Client: The target is a DUF5348 domain-containing protein from Eubacteriales, or possibly one domain of it. Where does my 72-residue minibinder sit on it?

Target: MLTGFLKTEKDGNVCVLSALNGGEKSVIKPGQYLYINVARGWIPVELKYSERENRLYFEHLPNLSVNGRMALVK

Starting binder: SIESLVKELFEYRIKNPNLSPEEDAKAFKEKLEKFAESVGSSNVDEVLSEVVNSPEFPSKEMQDAVEKQFSQ

The two are predicted to dock like this:
């Protein structure tokens, strides 16, 4: 179980980082489910990939920034 | 109402404390879809936006339940 911040890396992968400069790292792939913090609450979402925009996004929250979002992963 | 939906989402998580993120997300989505149908809307994204902006969201109990699950 890892709580941290989502980071979009240069290769296009998204990771959860437990600290800004060297904590534990877990790679999140499209199709995986996680909790994200929105409006101070934890919402369960699926991470998805948009071929048209060549970017990762959250199902039903497509305009929400992925990079820098606080998340919980198992 | 949105308030009732928020309370329903909260109670579901309390009644089902061992859900995986996947199971929780699927049930969450289903409840949003049913609410959208009940008000004649096809826009689940808008329903979710209204939920997260509700004064009832986030309930302290919903936050505590998720954090407790992940702290074990």
């Amino acid at each position: 179980m890892l709580t941290g911040f989502l980071k979009t890396e240069k290769d296009g992968n998204v990771c959860v980082l437990s600290a800004l400069n060297g904590g534990e790292k877990s790679v999140i792939k499209p199709g995986q489910y996680l909790y994200i913090n929105v409006a101070r609450g934890w919402i369960p979402v699926e991470l998805k990939y948009s071929e048209r925009e060549n970017r990762l996004y959250f199902e039903h929250l497509p305009n929400l920034s992925v990079n820098g979002r606080m998340a919980l992963v198992k | 109402s949105i308030e009732s939906l928020v309370k329903e989402l909260f109670e579901y998580r309390i009644k089902n404390p061992n859900l995986s993120p996947e199971e929780d997300a699927k049930a969450f989505k289903e409840k949003l879809e049913k609410f959208a149908e009940s008000v004649g809307s096809s826009n689940v994204d808008e329903v979710l936006s209204e939920v997260v902006n509700s004064p009832e969201f986030p309930s302290k109990e919903m936050q505590d339940a998720v954090e407790k699950q992940f702290s074990q």

Consultant: On strands bearing the target's Tyr33, Tyr35, Trp42, Ile43 and Pro44, and on loops around its Arg40 and His60. Binder helices 2, 3 and 4 cover that site. All structures and binding changes here are computed predictions, not measurements.

Client: What about asparagine in place of Pro21, with histidine in place of Leu48?

Consultant: Pro21 in helix 2 rests against the target's Tyr33 and Tyr35, and Leu48 in helix 3 against its His60 and Leu61. The pair is expected to hurt. No reliable pose emerges, so contacts cannot show which swap is responsible.

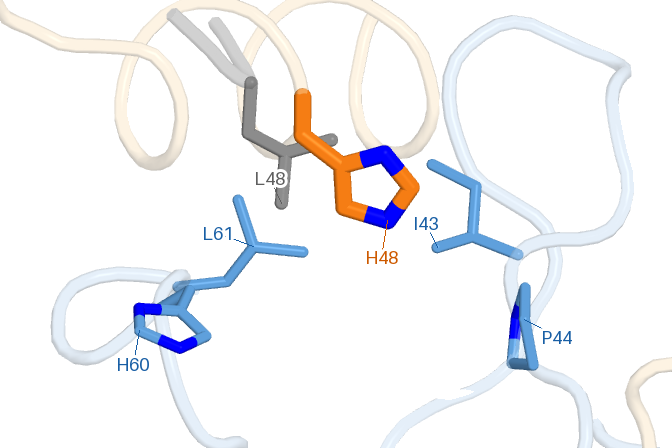
Histidine in place of Leu48, overlaid on the earlier pose, with the old side chain gray, the new orange, and target residues including His60 and Leu61 blue. These views use one predicted model apiece and draw its polar contacts as dashes; the description keeps to bonds found in a majority of the models.

Client: And serine in place of Leu48, alone?

Consultant: This removes the same leucine from the target's His60 and Leu61. The modelled interaction gets stronger, making this variant the incumbent, the design to build on. Serine keeps both contacts and hydrogen-bonds to the His60 backbone, while binder Asp45 reaches target Pro62. A small hydroxyl side chain may let the helix settle closer.

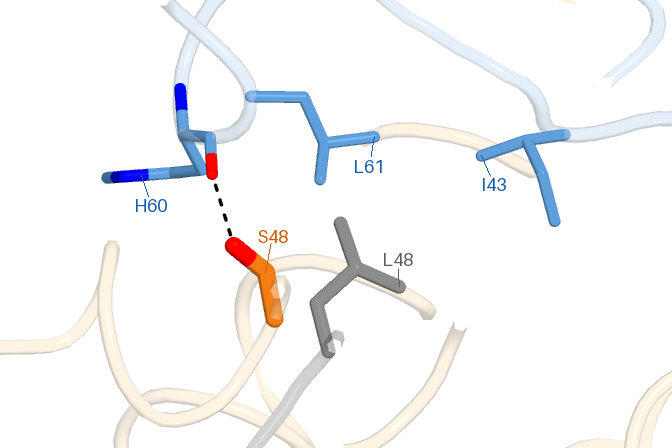
Serine in place of Leu48, beside target Ile43, His60 and Leu61.

Client: Methionine in place of Ser48, and lysine in place of Phe70?

Consultant: Ser48 makes that backbone bond, and Phe70 in helix 4 touches the target's Met1, Tyr35, Leu72 and Lys74. Predicted binding is about level, so the incumbent stays. Met48 keeps serine's neighbours without the bond, and Lys70 has no lasting contact. The contacts don't explain why these losses are tolerated.

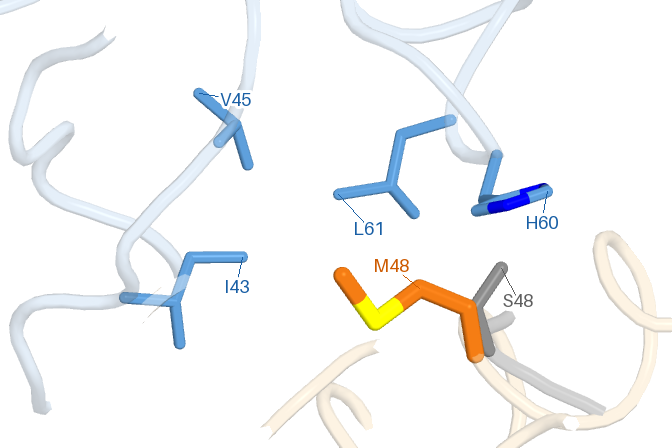
Methionine in place of Ser48, near target His60 and Leu61.

Client: How about leucine in place of Ser49, and valine in place of Pro58?

Consultant: Ser49 in helix 3 grazes target Leu61, while Pro58, in a loop, lies against target Arg40 and Gly41. The modelled interaction hardly changes, and neither swap is kept. Leu49 remains peripheral and Val58 shifts to target Ala39, suggesting that neither bears much load.

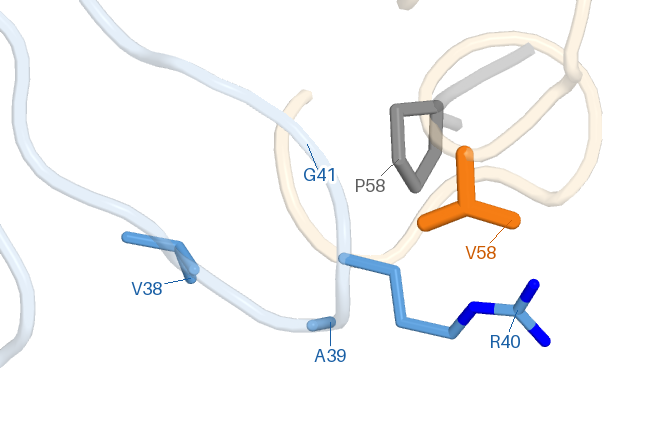
Valine in place of Pro58, alongside target Val38 through Gly41.

Client: Isoleucine in place of both Asp24 and Ala25?

Consultant: In helix 2, Asp24 hydrogen-bonds to target Tyr35, and Ala25 nestles against target Tyr33, Pro44 and Val45. This variant is expected to hurt badly. It has no dependable pose; the cause could be losing the bond, crowding a tight spot, or both.

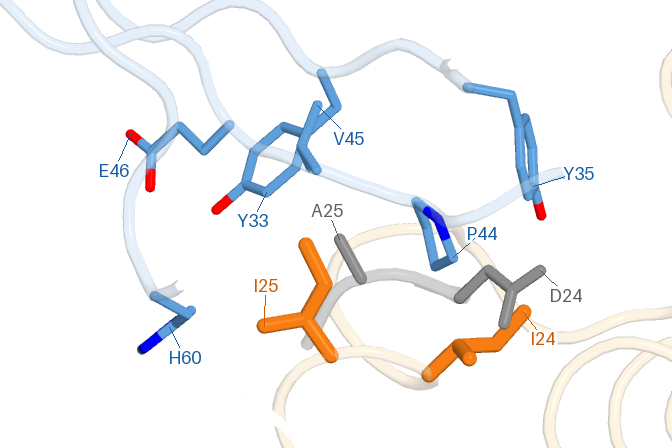
Isoleucines in place of Asp24 and Ala25, with target Tyr33, Tyr35 and Pro44.

Client: What does tryptophan in place of Lys26 do?

Consultant: Lys26, also in helix 2, only brushes target Tyr33. The modelled interaction gets weaker. Tryptophan gains a hydrogen bond to that tyrosine, so the contacts leave the decline unexplained.

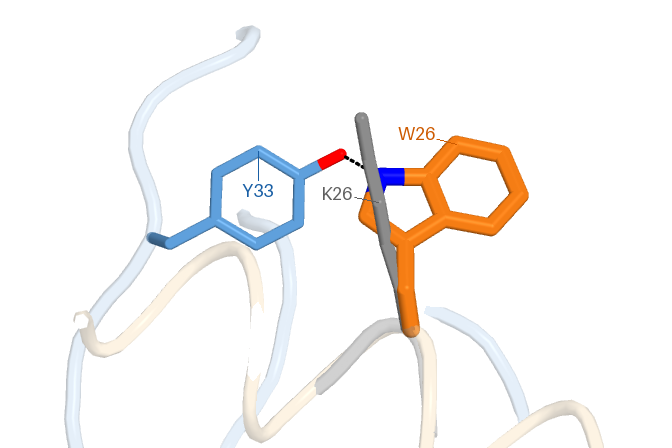
Tryptophan in place of Lys26, next to target Tyr33.

Client: Glutamine in place of Val44, plus methionine in place of Glu67?

Consultant: Val44 in helix 3 touches target His60, and Glu67 in helix 4 hydrogen-bonds to target Trp42. Together the swaps are expected to hurt. The binder sits differently, with Gln44 lacking a stable partner and Met67 meeting target Met1. Either original contact may have helped hold the pose.

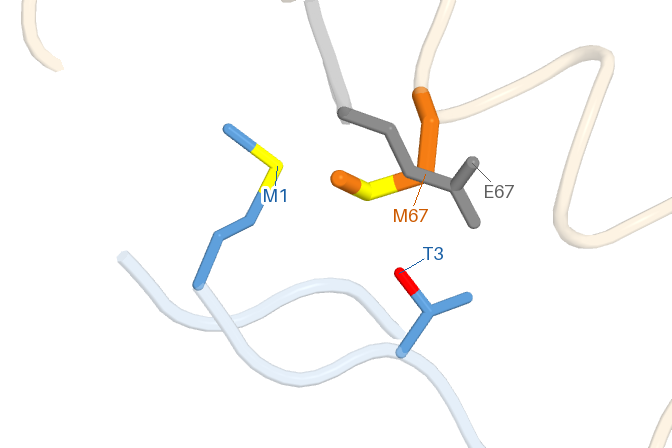
Methionine in place of Glu67, near target Met1 and Thr3, with the old binder overlaid on the new pose.

Client: Isoleucine in place of Val52, and methionine in place of Phe70?

Consultant: Val52 in helix 3 meets target Val38 and Leu61; Phe70 lies among target Met1, Tyr35, Leu72 and Lys74. This is expected to help, and it becomes the incumbent. Ile52 additionally reaches target Ile43 and Leu64. Met70 lies against target Tyr35 and Trp42, and its backbone hydrogen-bonds to Lys74. A better hydrophobic fit is plausible, though the credit cannot be divided.

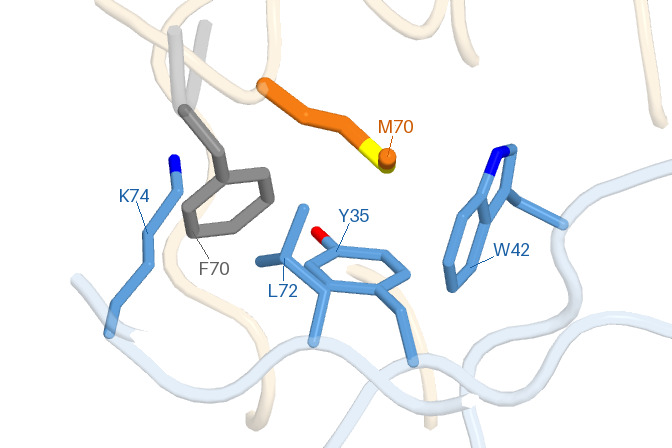
Methionine in place of Phe70, by target Tyr35, Trp42 and Lys74, with the old binder overlaid on the new pose.

Client: And tyrosine in place of Lys29?

Consultant: Lys29 in helix 2 forms a salt bridge with target Glu59 and touches His60. Predicted binding is much the same, so lysine stays. Tyrosine trades the bridge for a hydrogen bond to the backbone of target Pro44, perhaps an even exchange.

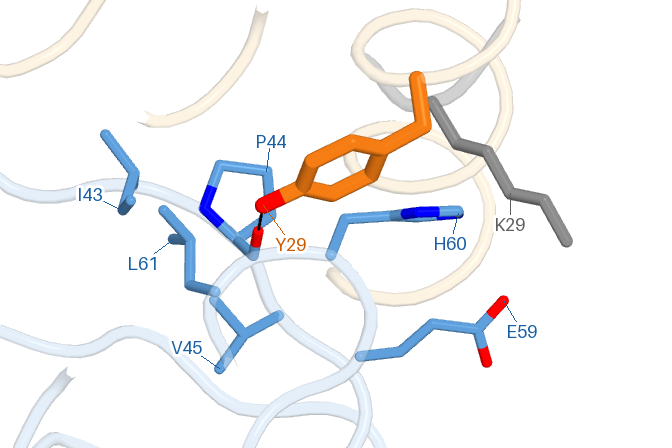
Tyrosine in place of Lys29, among target Pro44, Glu59 and His60.

Client: Glutamate in place of Ser49?

Consultant: Ser49 still just skims target Leu61. The modelled interaction holds steady, as does the incumbent. Glutamate merely grazes target Leu61 and Asn63, probably too lightly to matter.

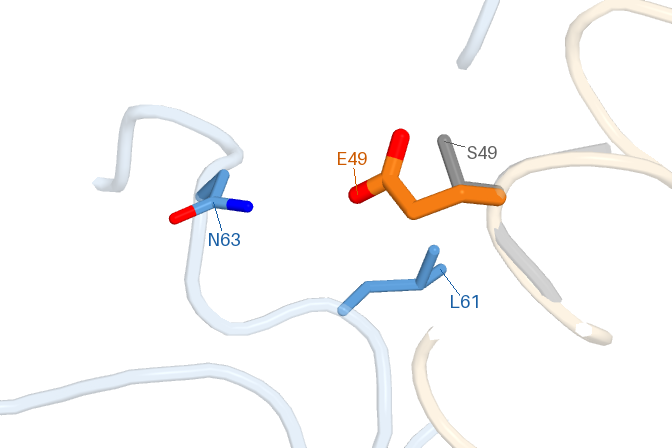
Glutamate in place of Ser49, near target Leu61 and Asn63.

Client: What about leucine in place of Ser48, with phenylalanine in place of Met70?

Consultant: Ser48 bonds to the backbone of target His60, and Met70 contacts target Tyr35, Trp42 and Lys74. With both starting residues restored, the modelled interaction gets weaker. Leu48 lacks serine's bond and Phe70 misses Trp42; either loss could contribute.

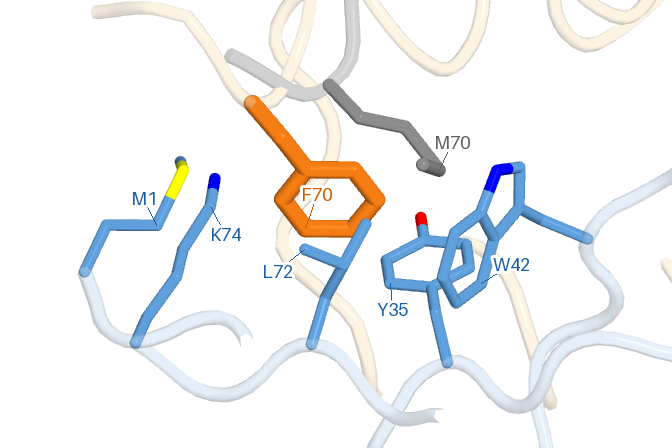
Phenylalanine in place of Met70, with target Tyr35, Trp42, Leu72 and Lys74.

Client: Valine in place of Ser48, and leucine in place of Ser71?

Consultant: Ser48 has its bond to target His60, while Ser71 in helix 4 touches target Met1. The modelled interaction gets far weaker. Leu71 still meets Met1, but Val48 loses the bond, and binder Ile52 parts from target Leu61. Branched valine may sit awkwardly here, although its effect isn't isolated.

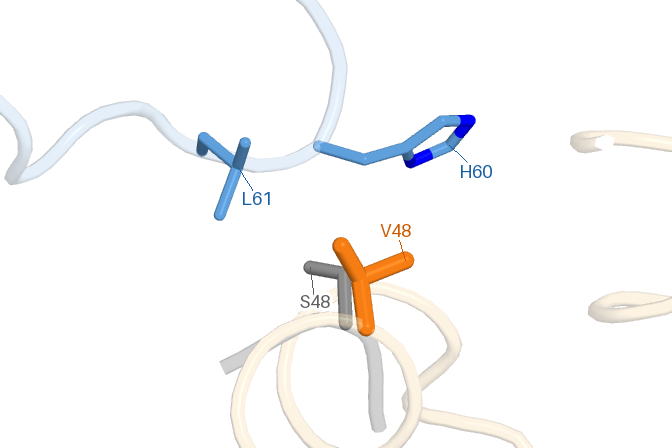
Valine in place of Ser48, beside target His60 and Leu61.

Client: Lysine in place of Arg13, with glycine in place of Pro58?

Consultant: Arg13 in helix 1 hydrogen-bonds to the backbone of target Trp42, and Pro58 now only brushes target Arg40. The pair is expected to help greatly, giving a new incumbent. Lys13 has no persistent contact and Gly58 stays marginal, but binder Gln63 takes over the Trp42 backbone bond, and Val66 gains contact with target Tyr35 and Trp42. Removing arginine, loosening the loop, or both may let helix 4 seat better.

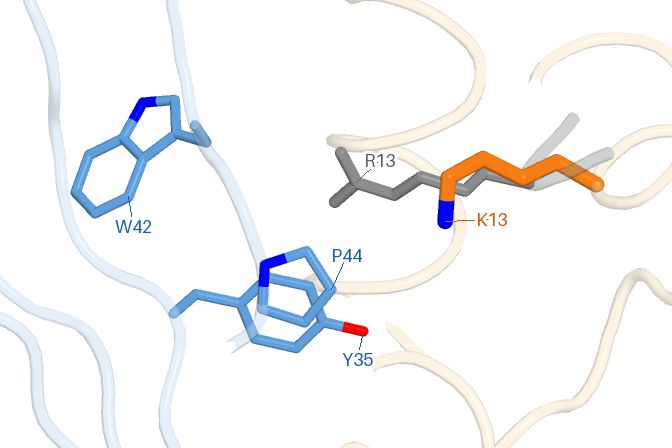
Lysine in place of Arg13, with target Tyr35, Trp42 and Pro44.

Client: Aspartate in place of Gln63, and glutamate in place of Met70?

Consultant: Gln63 makes that bond and touches target Gly41; Met70 now covers target Tyr35, Trp42 and Leu72. These swaps are expected to hurt severely. Neither new residue keeps a stable contact. Aspartate is shorter and lacks glutamine's hydrogen-bond donor, and glutamate's charge probably suits the hydrophobic patch poorly.

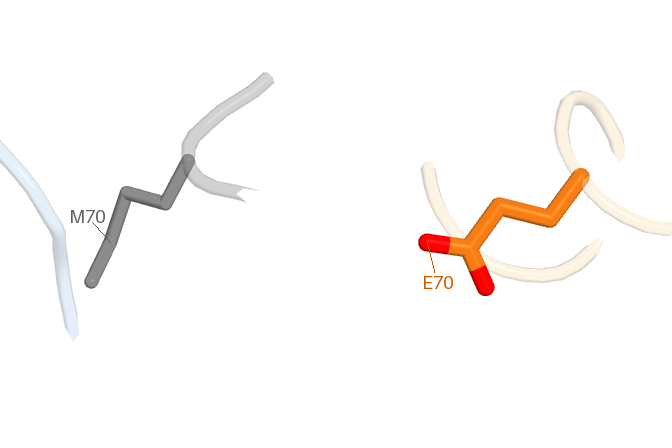
Glutamate in place of Met70, with the old binder overlaid on the new pose and no target residue near enough to draw.

Client: On this incumbent, what about leucine in place of Ser48 and phenylalanine in place of Met70?

Consultant: Ser48 still bonds to target His60, and Met70 covers the same patch. The modelled interaction gets much weaker. Phe70 retains the patch, but hydrogen bonds to target His60 and Lys74 disappear and helix 2 sheds some contacts, which may explain the drop.

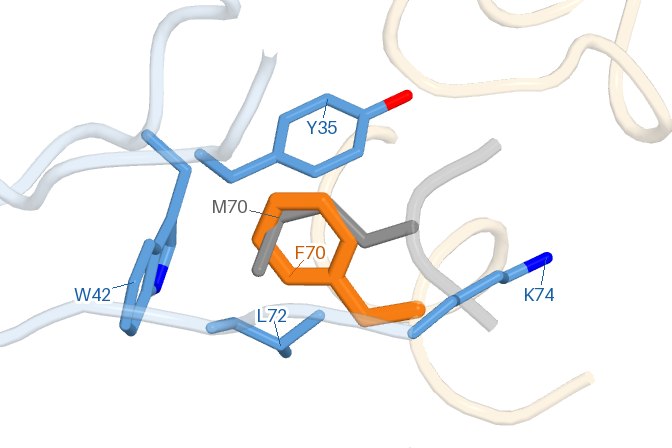
Phenylalanine in place of Met70, against target Tyr35, Trp42 and Leu72.

Client: Phenylalanine in place of Glu22, plus methionine in place of Ala25?

Consultant: Both helix 2 residues touch target Tyr33, and Ala25 also meets Pro44 and Val45. The variant is expected to hurt a great deal, and no trustworthy pose results. Crowding at position 25 would fit the isoleucine variant too, but neither tests it alone.

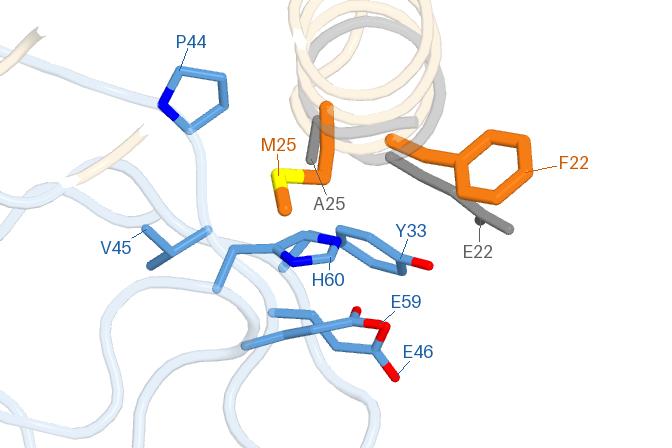
Phenylalanine in place of Glu22 and methionine in place of Ala25, near target Tyr33, Pro44 and Val45.

Client: Tyrosine in place of Lys26, and threonine in place of Gln63?

Consultant: Lys26 skims target Tyr33, and Gln63 bonds to the backbone of target Trp42. Here the modelled interaction gets far weaker. Tyr26 finds no lasting partner, Thr63 bonds to the backbone of target Arg40 instead, and helix 2 loses some contacts. Shorter threonine may shift the binder, but an aromatic at 26 is also suspect, given the tryptophan result.

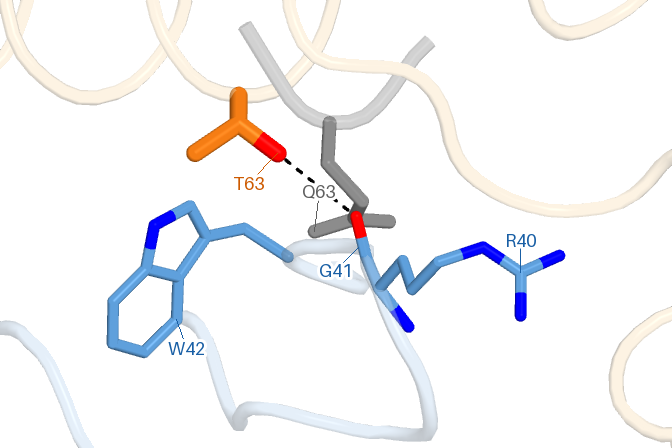
Threonine in place of Gln63, by target Arg40, Gly41 and Trp42, with the old binder overlaid on the new pose.

Client: Which design comes out best overall?

Consultant: The one carrying Lys13, Ser48, Ile52, Gly58 and Met70. Its modelled interaction is far stronger than the starting binder's, and its interface is predicted with confidence.

Final binder: SIESLVKELFEYKIKNPNLSPEEDAKAFKEKLEKFAESVGSSNVDEVSSEVINSPEFGSKEMQDAVEKQMSQ

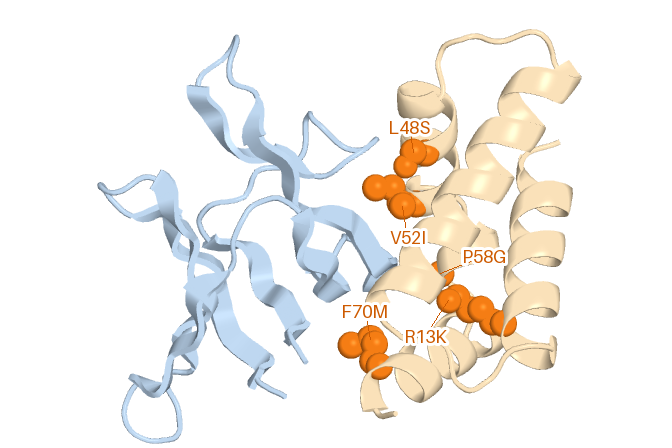
The final complex, with the target pale blue, the binder pale orange, and side chains that differ from the start as orange spheres.

Client: So what does this target want from a binder?

Consultant: In helix 2, the predictions favor keeping Pro21 and small Ala25 against the target's Tyr33, with Asp24 bonding to its Tyr35. In helix 3, they favor serine at 48, bonding to the backbone of target His60, and hydrophobic Ile52 against target Val38 and Leu61. In helix 4, they favor Gln63 reaching the backbone of target Trp42, with nonpolar Val66 and Met70 over the target's Tyr35 and Trp42. Lys13 and Gly58 are favored as a pair, apparently acting indirectly.

Binder positions 29 and 49 tolerate the swaps tried. The predictions argue against tryptophan at 26 and leucine at 48 and, from paired swaps only, against bulk at 25, valine at 48, shorter side chains at 63 and glutamate at 70.